# Design review: a minibinder for a Panacea domain protein

The target was the antitoxin SocA-like Panacea domain-containing protein from Geobacteraceae.

Target sequence: MERLQRAAVILSLAEKLWEKGSWCGETHIQKAAYILKEMLEVPLESEFVLYKHGPYSFDLTDDLARFKADGILQEEVMPYPYGPRIRPGKLAEQIRSKFPKTTAKYLPIVQFVADNLGDSKVTVLERLATALYVTREGVAAADVRARARRLNELKPHVPLDEAQEAVERVDRMIGESRRLKAA

Starting binder: NDYEEKIDRIYQLIKSNLQQIYFNLEYVIRNGDFDDDQAYYILHRIRDIFRLLRLLREARREQRESERRRQ

Computed backbone of the complex, before any changes:
Amino acid sequence: MERLQRAAVILSLAEKLWEKGSWCGETHIQKAAYILKEMLEVPLESEFVLYKHGPYSFDLTDDLARFKADGILQEEVMPYPYGPRIRPGKLAEQIRSKFPKTTAKYLPIVQFVADNLGDSKVTVLERLATALYVTREGVAAADVRARARRLNELKPHVPLDEAQEAVERVDRMIGESRRLKAA
Amino acid sequence: NDYEEKIDRIYQLIKSNLQQIYFNLEYVIRNGDFDDDQAYYILHRIRDIFRLLRLLREARREQRESERRRQ
Repeated sequence: MERLQRAAVILSLAEKLWEKGSWCGETHIQKAAYILKEMLEVPLESEFVLYKHGPYSFDLTDDLARFKADGILQEEVMPYPYGPRIRPGKLAEQIRSKFPKTTAKYLPIVQFVADNLGDSKVTVLERLATALYVTREGVAAADVRARARRLNELKPHVPLDEAQEAVERVDRMIGESRRLKAA
Repeated sequence: NDYEEKIDRIYQLIKSNLQQIYFNLEYVIRNGDFDDDQAYYILHRIRDIFRLLRLLREARREQRESERRRQ
């Protein structure tokens, strides 16, 4: 997927997150994009690593900076302790009009992710994304409790019960997503 | 012109990152509390400034190339 096609997908993601009441900051976009790529196989080409607050892509951060510079996205600065919010920029419609097929192809998938994430706080998103990470890792992938224990090992501040809940939520989302692939 | 608008956007983004660092440090001074999450946040703002400085250099090079083509 070319950079401007990725811009069209990320633009749609930001719009749908806003519609669901998300803060739609960088962390929200990072975790949502991780789900798009690793759960739903959207070819964003961003490489994610486990970082301080769960899966994180430096490639995506580079893309976001470029999309903001290009006017496709813009950020709204907020007072401390809030991070900036990201929304469509002045040139968003130009990108959408150049990539209508990309936009139409991925809109249902973007909507599914936005519907499931809603207005979730960054701590909820961190747990969910890390749960997907341990699920993709393949260590005891079928066993909810083993994945929850692995999540707690990687992120000791996440209690085991919260880790298990996040893993179960990932499993539910994967199950629900099958209707998108059958369509 | 498109290049001037892009250069302006990059400048405002750099300024925004500096403002965010300033507000975080002002909060620490006022309340006397600095933790790993604040350090992480500030580090990310600084990394973003370096990205934006690279994009700024790129945009100015493109602007100069565009001006040469008109001559």

All structures and outcomes described here were computed, and none was measured.

## Y40F

The Y40F mutant was expected to bind about as tightly as the starting design, which remained the incumbent. On the binder's second helix, either ring lay against target Y51, K52 and H53, suggesting that the tyrosine hydroxyl added little.

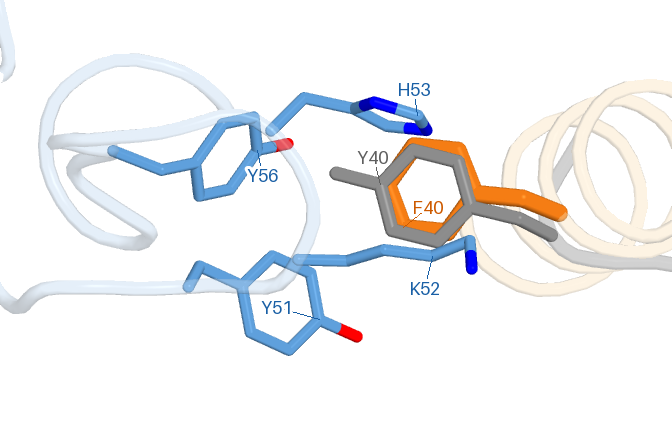
Y40F, with the old side chain gray, the new one orange, and target Y51, K52, H53 and Y56 blue. In every panel, a dashed line is a polar contact in that particular model; a bond that most other predictions lack is treated as absent in the text.

## R9A and D37S

With R9A and D37S, predicted binding was far weaker than the incumbent's. On the binder's first helix, R9 had hydrogen-bonded to the backbone of target A69 and D70; on the second, D37 had bonded to target H53. The mutant could not be placed reliably on the target, leaving its contacts unknown.

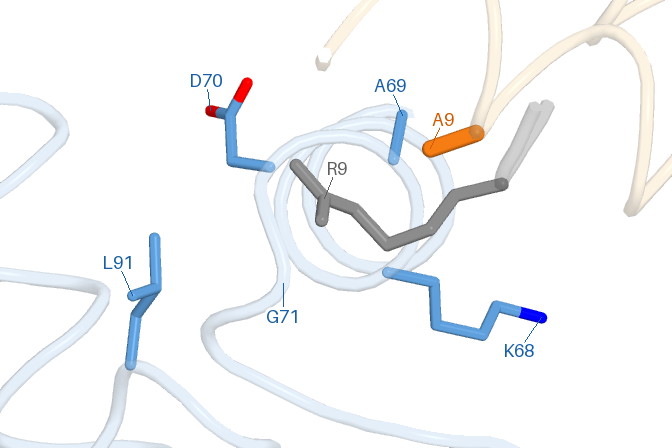
R9A beside target K68, A69, D70 and G71.

## L13G

For predicted binding, L13G was detrimental. The first-helix leucine had rested against target K68 and E75, whereas glycine kept no lasting contact. The second helix also lost interactions, including the salt bridge from R45 to target E26. Lost packing and a more flexible helix may both have contributed.

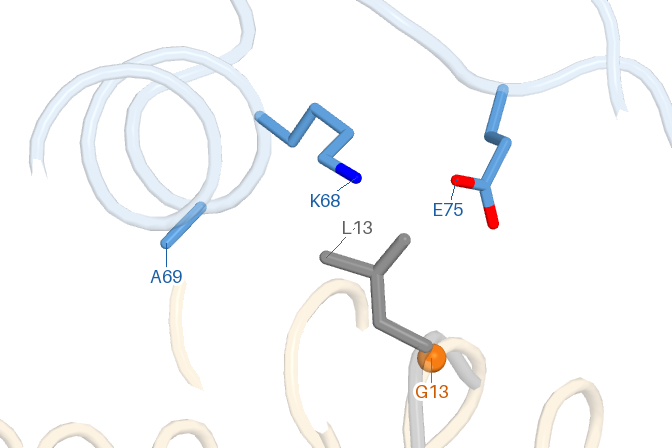
L13G near target K68, A69 and E75.

## Q20M and L55I

The mutant carrying Q20M and L55I was expected to bind more tightly and became the incumbent. On the first helix, M20 kept glutamine's contact with target P84 and also reached V77. On the second, I55 met target A65 and R66 as leucine had. Binder D37 lost its hydrogen bond to target H53. Methionine plausibly suited the nonpolar valine and proline, but neither replacement was tried alone.

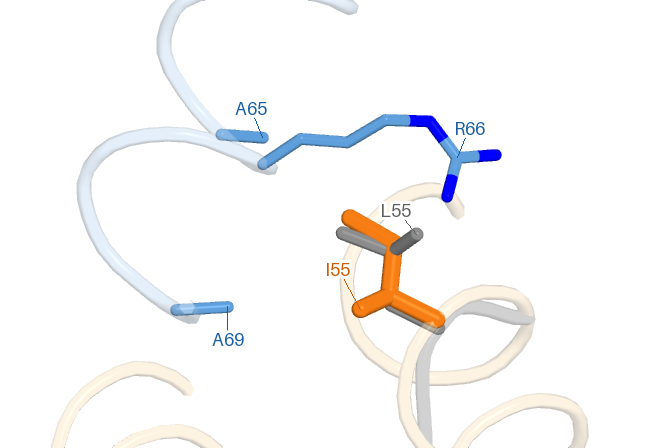
L55I with target A65, R66 and A69.

## Y40I and R51K

Combining Y40I and R51K weakened predicted binding. I40 only grazed target K52, giving up the ring's packing against Y51 and H53. Along the same helix, K51 kept arginine's salt bridge to target D62 and its contact with T61, but no longer packed against D62 or A65. Binder R47 also lost its hydrogen bond to target Y51. Either smaller side chain could have been responsible.

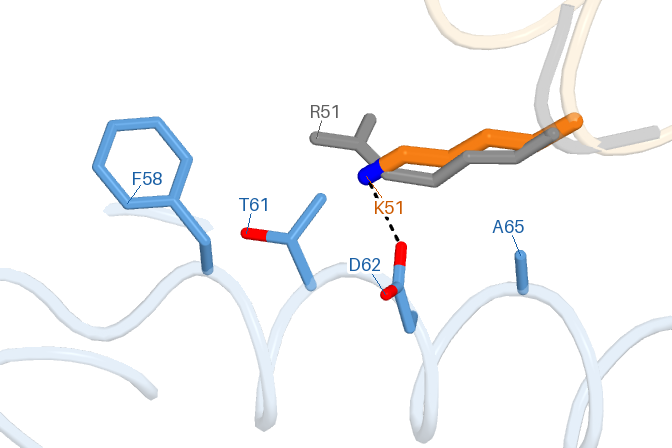
R51K among target F58, T61, D62 and A65.

## F23Y

F23Y was predicted to be roughly neutral and was not kept. Neither ring at this first-helix position engaged the target consistently, so the added hydroxyl apparently had no partner there.

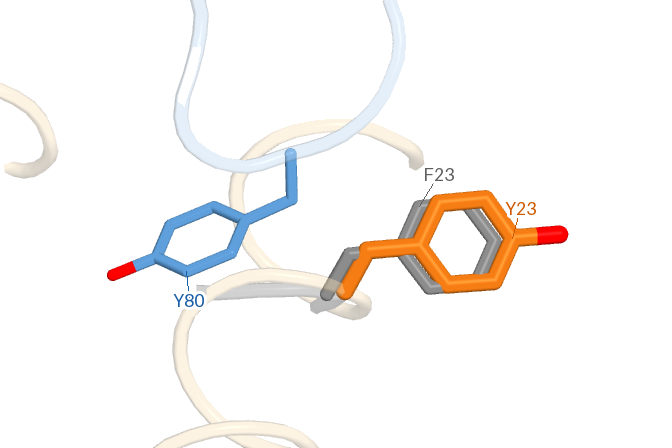
F23Y shown with target Y80.

## S16N

The S16N mutant was expected to bind more tightly than the incumbent and replaced it. Serine had only brushed target E75 and V77 from the first helix; asparagine hydrogen-bonded to E75 and packed against V77, probably owing to its longer reach. Elsewhere, binder D37 gained a salt bridge to target K52, while binder D48 lost both a salt bridge to target K68 and an unfavorable approach to E75.

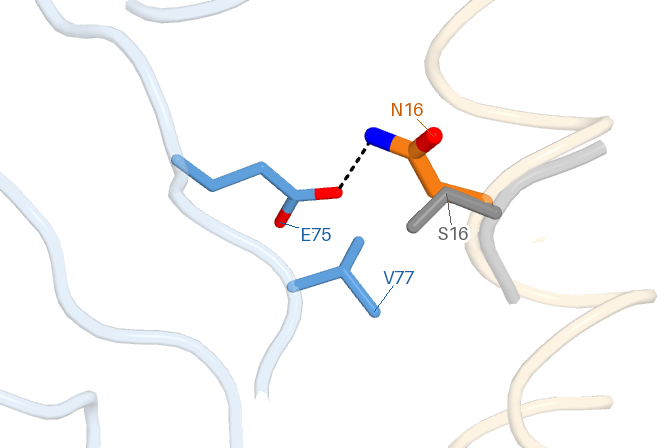
S16N beside target E75 and V77.

## I10M and R54K

With I10M and R54K, modelled binding was weaker than the incumbent's. M10 preserved the first helix's contact with target A69. On the second helix, R54 had skimmed target D62, whereas K54 sat near the positive target R66. Repulsion was a plausible cause, although a cost from methionine could not be excluded.

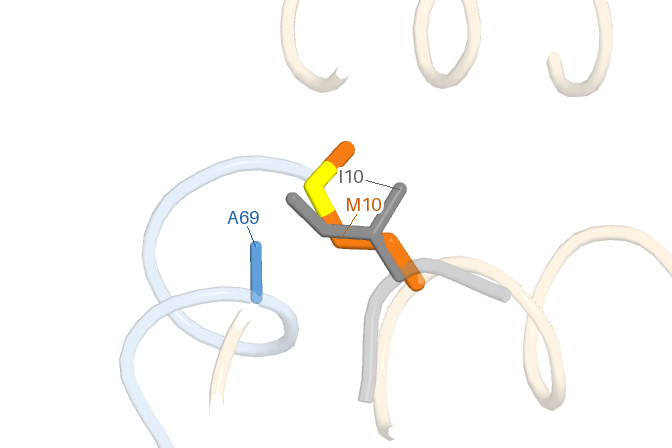
I10M next to target A69.

## I10D and Y27I

Together, I10D and Y27I were strongly detrimental to predicted binding, and no trustworthy bound arrangement emerged. On the first helix, I10 had covered target A69 and Y27 had leaned on target Y80. Putting a charge at a nonpolar contact, removing an aromatic partner, or both may have caused the loss.

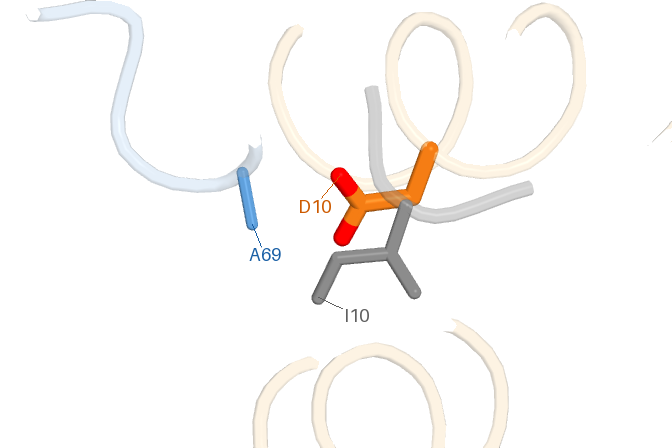
I10D shown with target A69.

## R51D and E58D

The mutant carrying R51D and E58D was expected to bind far more weakly than the incumbent. Binder R51 had paired with target D62 and packed along T61, D62 and A65; D51 instead brought a negative charge close to D62. Further along the helix, D58 retained glutamate's salt bridge to target R66. Charge reversal was therefore the likelier cause, though it was not isolated.

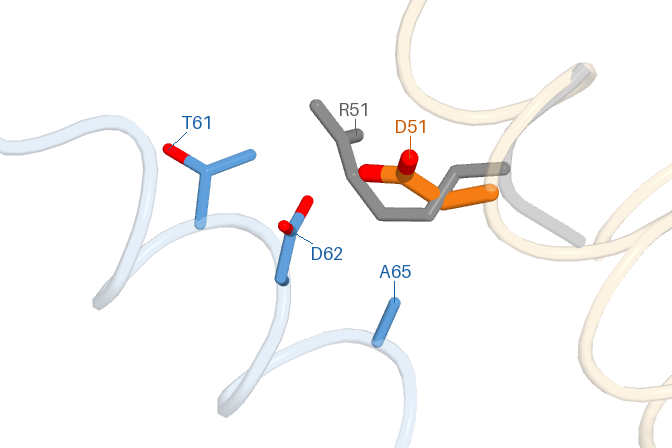
R51D near target T61, D62 and A65.

## I55T

I55T made computed binding much weaker. Isoleucine had nestled against target A65 and R66, but threonine made only glancing contact with R66 and A69. The salt bridge from binder D37 to target K52 also disappeared. This site appeared to need nonpolar bulk that the small, polar threonine lacked.

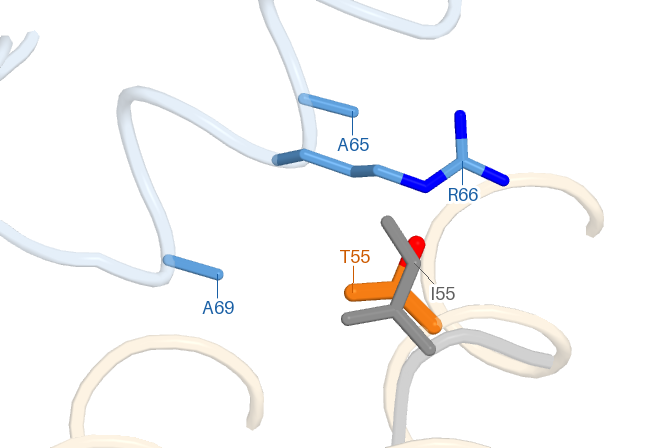
I55T beside target A65, R66 and A69.

## R9K and E58L

For predicted binding, R9K with E58L was highly detrimental. K9 still touched target A69 and G71 but lacked arginine's hydrogen bonds to the A69 and D70 backbone, so positive charge alone did not preserve them. L58 gave up the salt bridge to target R66 and found no stable substitute. The two losses could not be weighed separately.

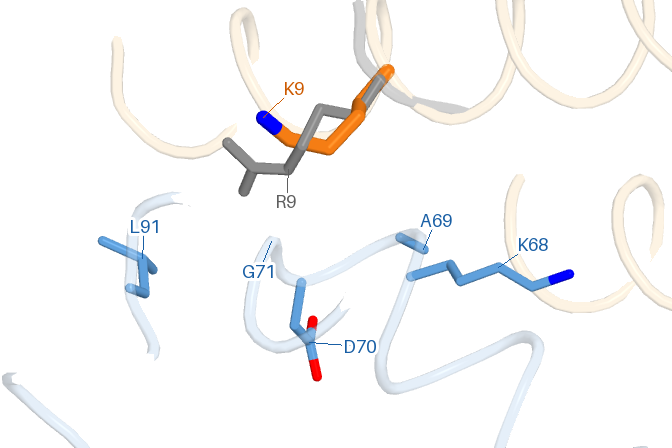
R9K with target K68, A69, D70 and G71.

## Q19Y

The Q19Y mutant was expected to bind about as tightly as the incumbent, which stayed. Glutamine had made marginal contact with target V77 and tyrosine made none that persisted, consistent with a peripheral position on the first helix.

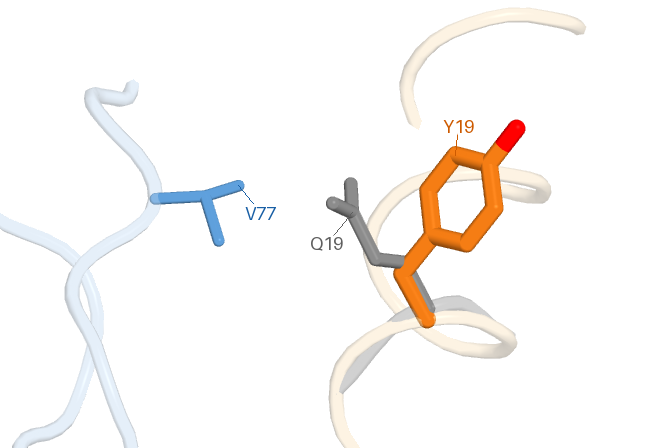
Q19Y shown with target V77.

## R54I and I55V

Pairing R54I with I55V lowered predicted affinity. I54 lost arginine's faint contact with target D62, and V55 kept isoleucine's packing against target R66 but not A65. Binder D37 again lost its salt bridge to target K52. As with threonine, too little bulk at position 55 was a reasonable explanation, though R54I may have contributed.

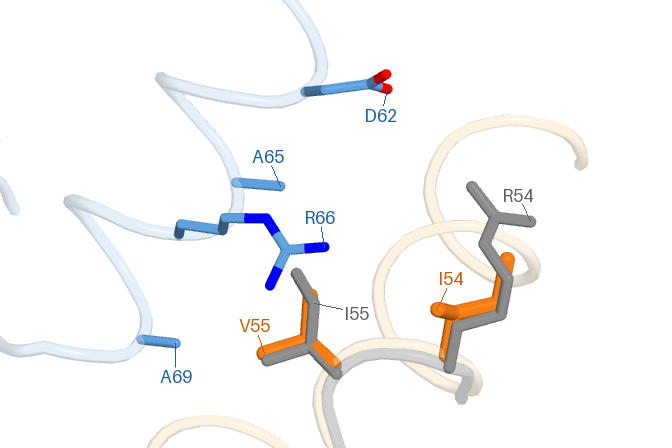
I55V and R54I with target D62, A65, R66 and A69.

## R9A

On its own, R9A was detrimental to predicted binding. Alanine scarcely reached target A69, losing arginine's backbone hydrogen bonds and its packing against G71. The drop was smaller than with R9A and D37S together, which hinted at a role for binder position 37, although the incumbent had since changed.

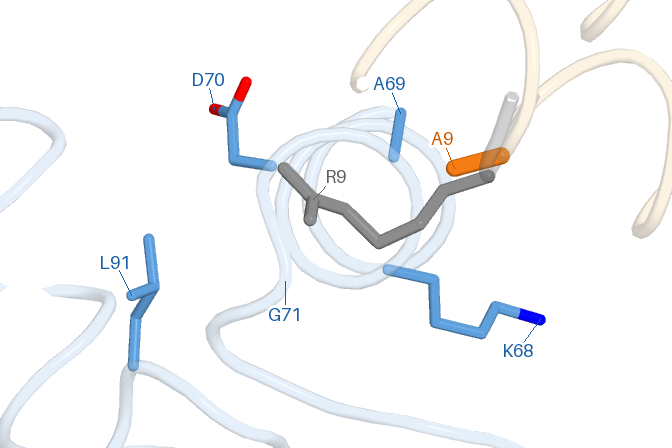
R9A near target K68, A69, D70 and G71.

## N24G and D37E

The mutant carrying N24G and D37E was expected to bind more tightly and became the incumbent. E37 kept aspartate's salt bridge to target K52 and added a hydrogen bond to H53, against which binder Y40 now packed. On the first helix, G24 gave up asparagine's hydrogen bond and most of its contact with target Y80; binder Q38 also lost its bond to that residue. Glutamate's extra reach may have outweighed these losses, but neither replacement was isolated.

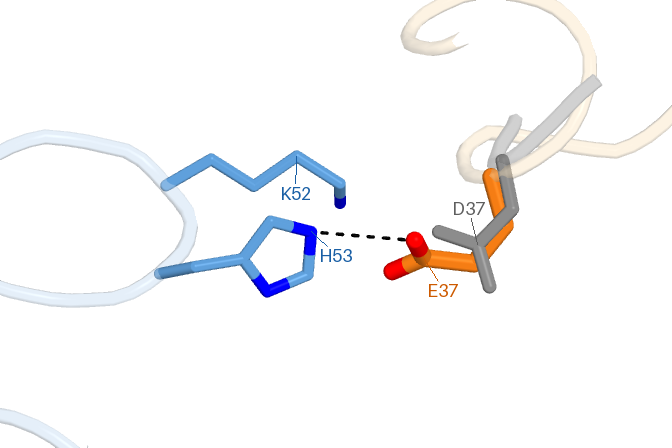
D37E beside target K52 and H53.

## D48E

With D48E, predicted binding stayed about level, and the incumbent was retained. On the second helix, aspartate had lightly touched target T61, A65 and K68. Glutamate formed a salt bridge to K68 but also approached the negative target E26, to which binder H44 gained a hydrogen bond. Attraction and repulsion may have cancelled.

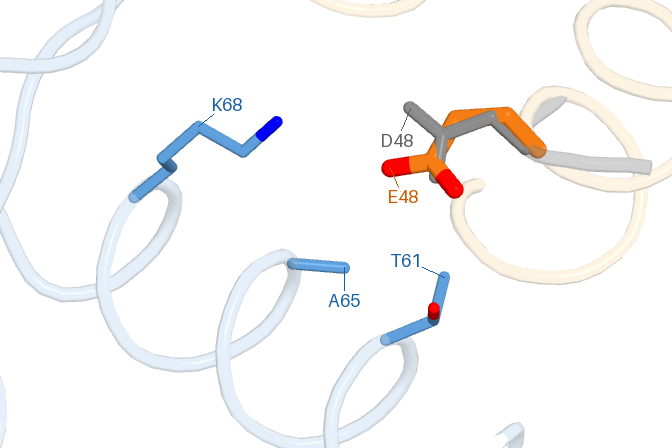
D48E among target T61, A65 and K68.

## Y27H and H44Y

Y27H with H44Y was about neutral for predicted binding and was not adopted. H27 lay against target Y80 as tyrosine had. On the second helix, Y44 kept histidine's packing against target Y56 and added a hydrogen bond to it, while binder Y40 lost its packing against target H53. Both positions seemed to accept another ring, although opposing effects remained possible.

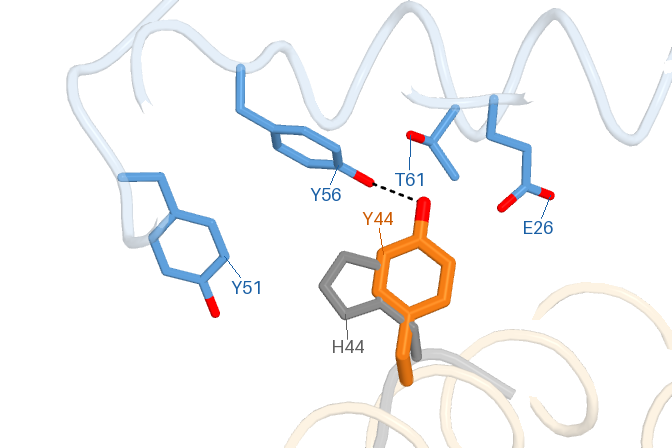
H44Y with target E26, Y51, Y56 and T61.

## The final design

The best design carried S16N, Q20M, N24G, D37E and L55I. It was predicted to bind far better than the starting design, with a confidently modelled interface.

Final binder: NDYEEKIDRIYQLIKNNLQMIYFGLEYVIRNGDFDDEQAYYILHRIRDIFRLLRILREARREQRESERRRQ

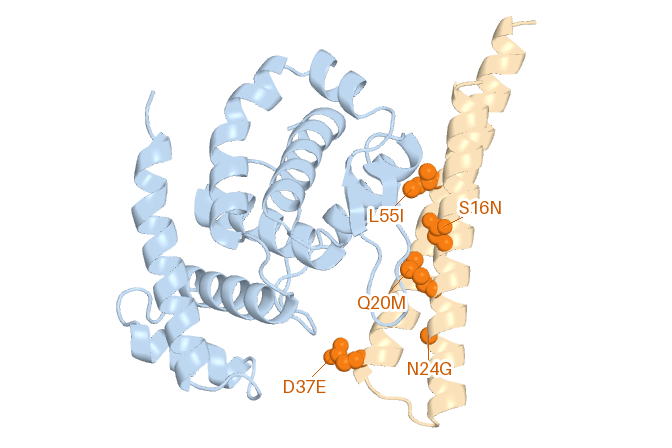
The final complex, with the target pale blue, the binder pale orange and side chains that differ from the start as orange spheres.

## What the predictions favored

On the binder's first helix, the predictions favored arginine at 9 to bond to the backbone of target A69 and D70, with nonpolar side chains at 10 and 13 against target A69, K68 and E75. Asparagine at 16 supplied a hydrogen bond to target E75. Methionine at 20, adopted as part of a pair, covered target V77 and P84, and a ring at 27 met target Y80.

On the second helix, they favored an acid at 37, probably glutamate, for target K52 and H53, and rings at 40 and 44 for target Y51 and Y56. Arginine at 51 complemented target D62, isoleucine or leucine at 55 covered target A65 and R66, and an acid at 58 paired with R66. Binder K6, Y41, R45 and R47 also made contacts but were never varied.

The predictions argued against stripping the side chain at binder position 9 or 13 and against a small polar residue at 55. Evidence from paired replacements also cautioned against acids at 10 or 51, lysine at 9 or 51, and losing the ring at 27 or 40. Introducing tyrosine at the peripheral positions 19 and 23 offered no predicted gain.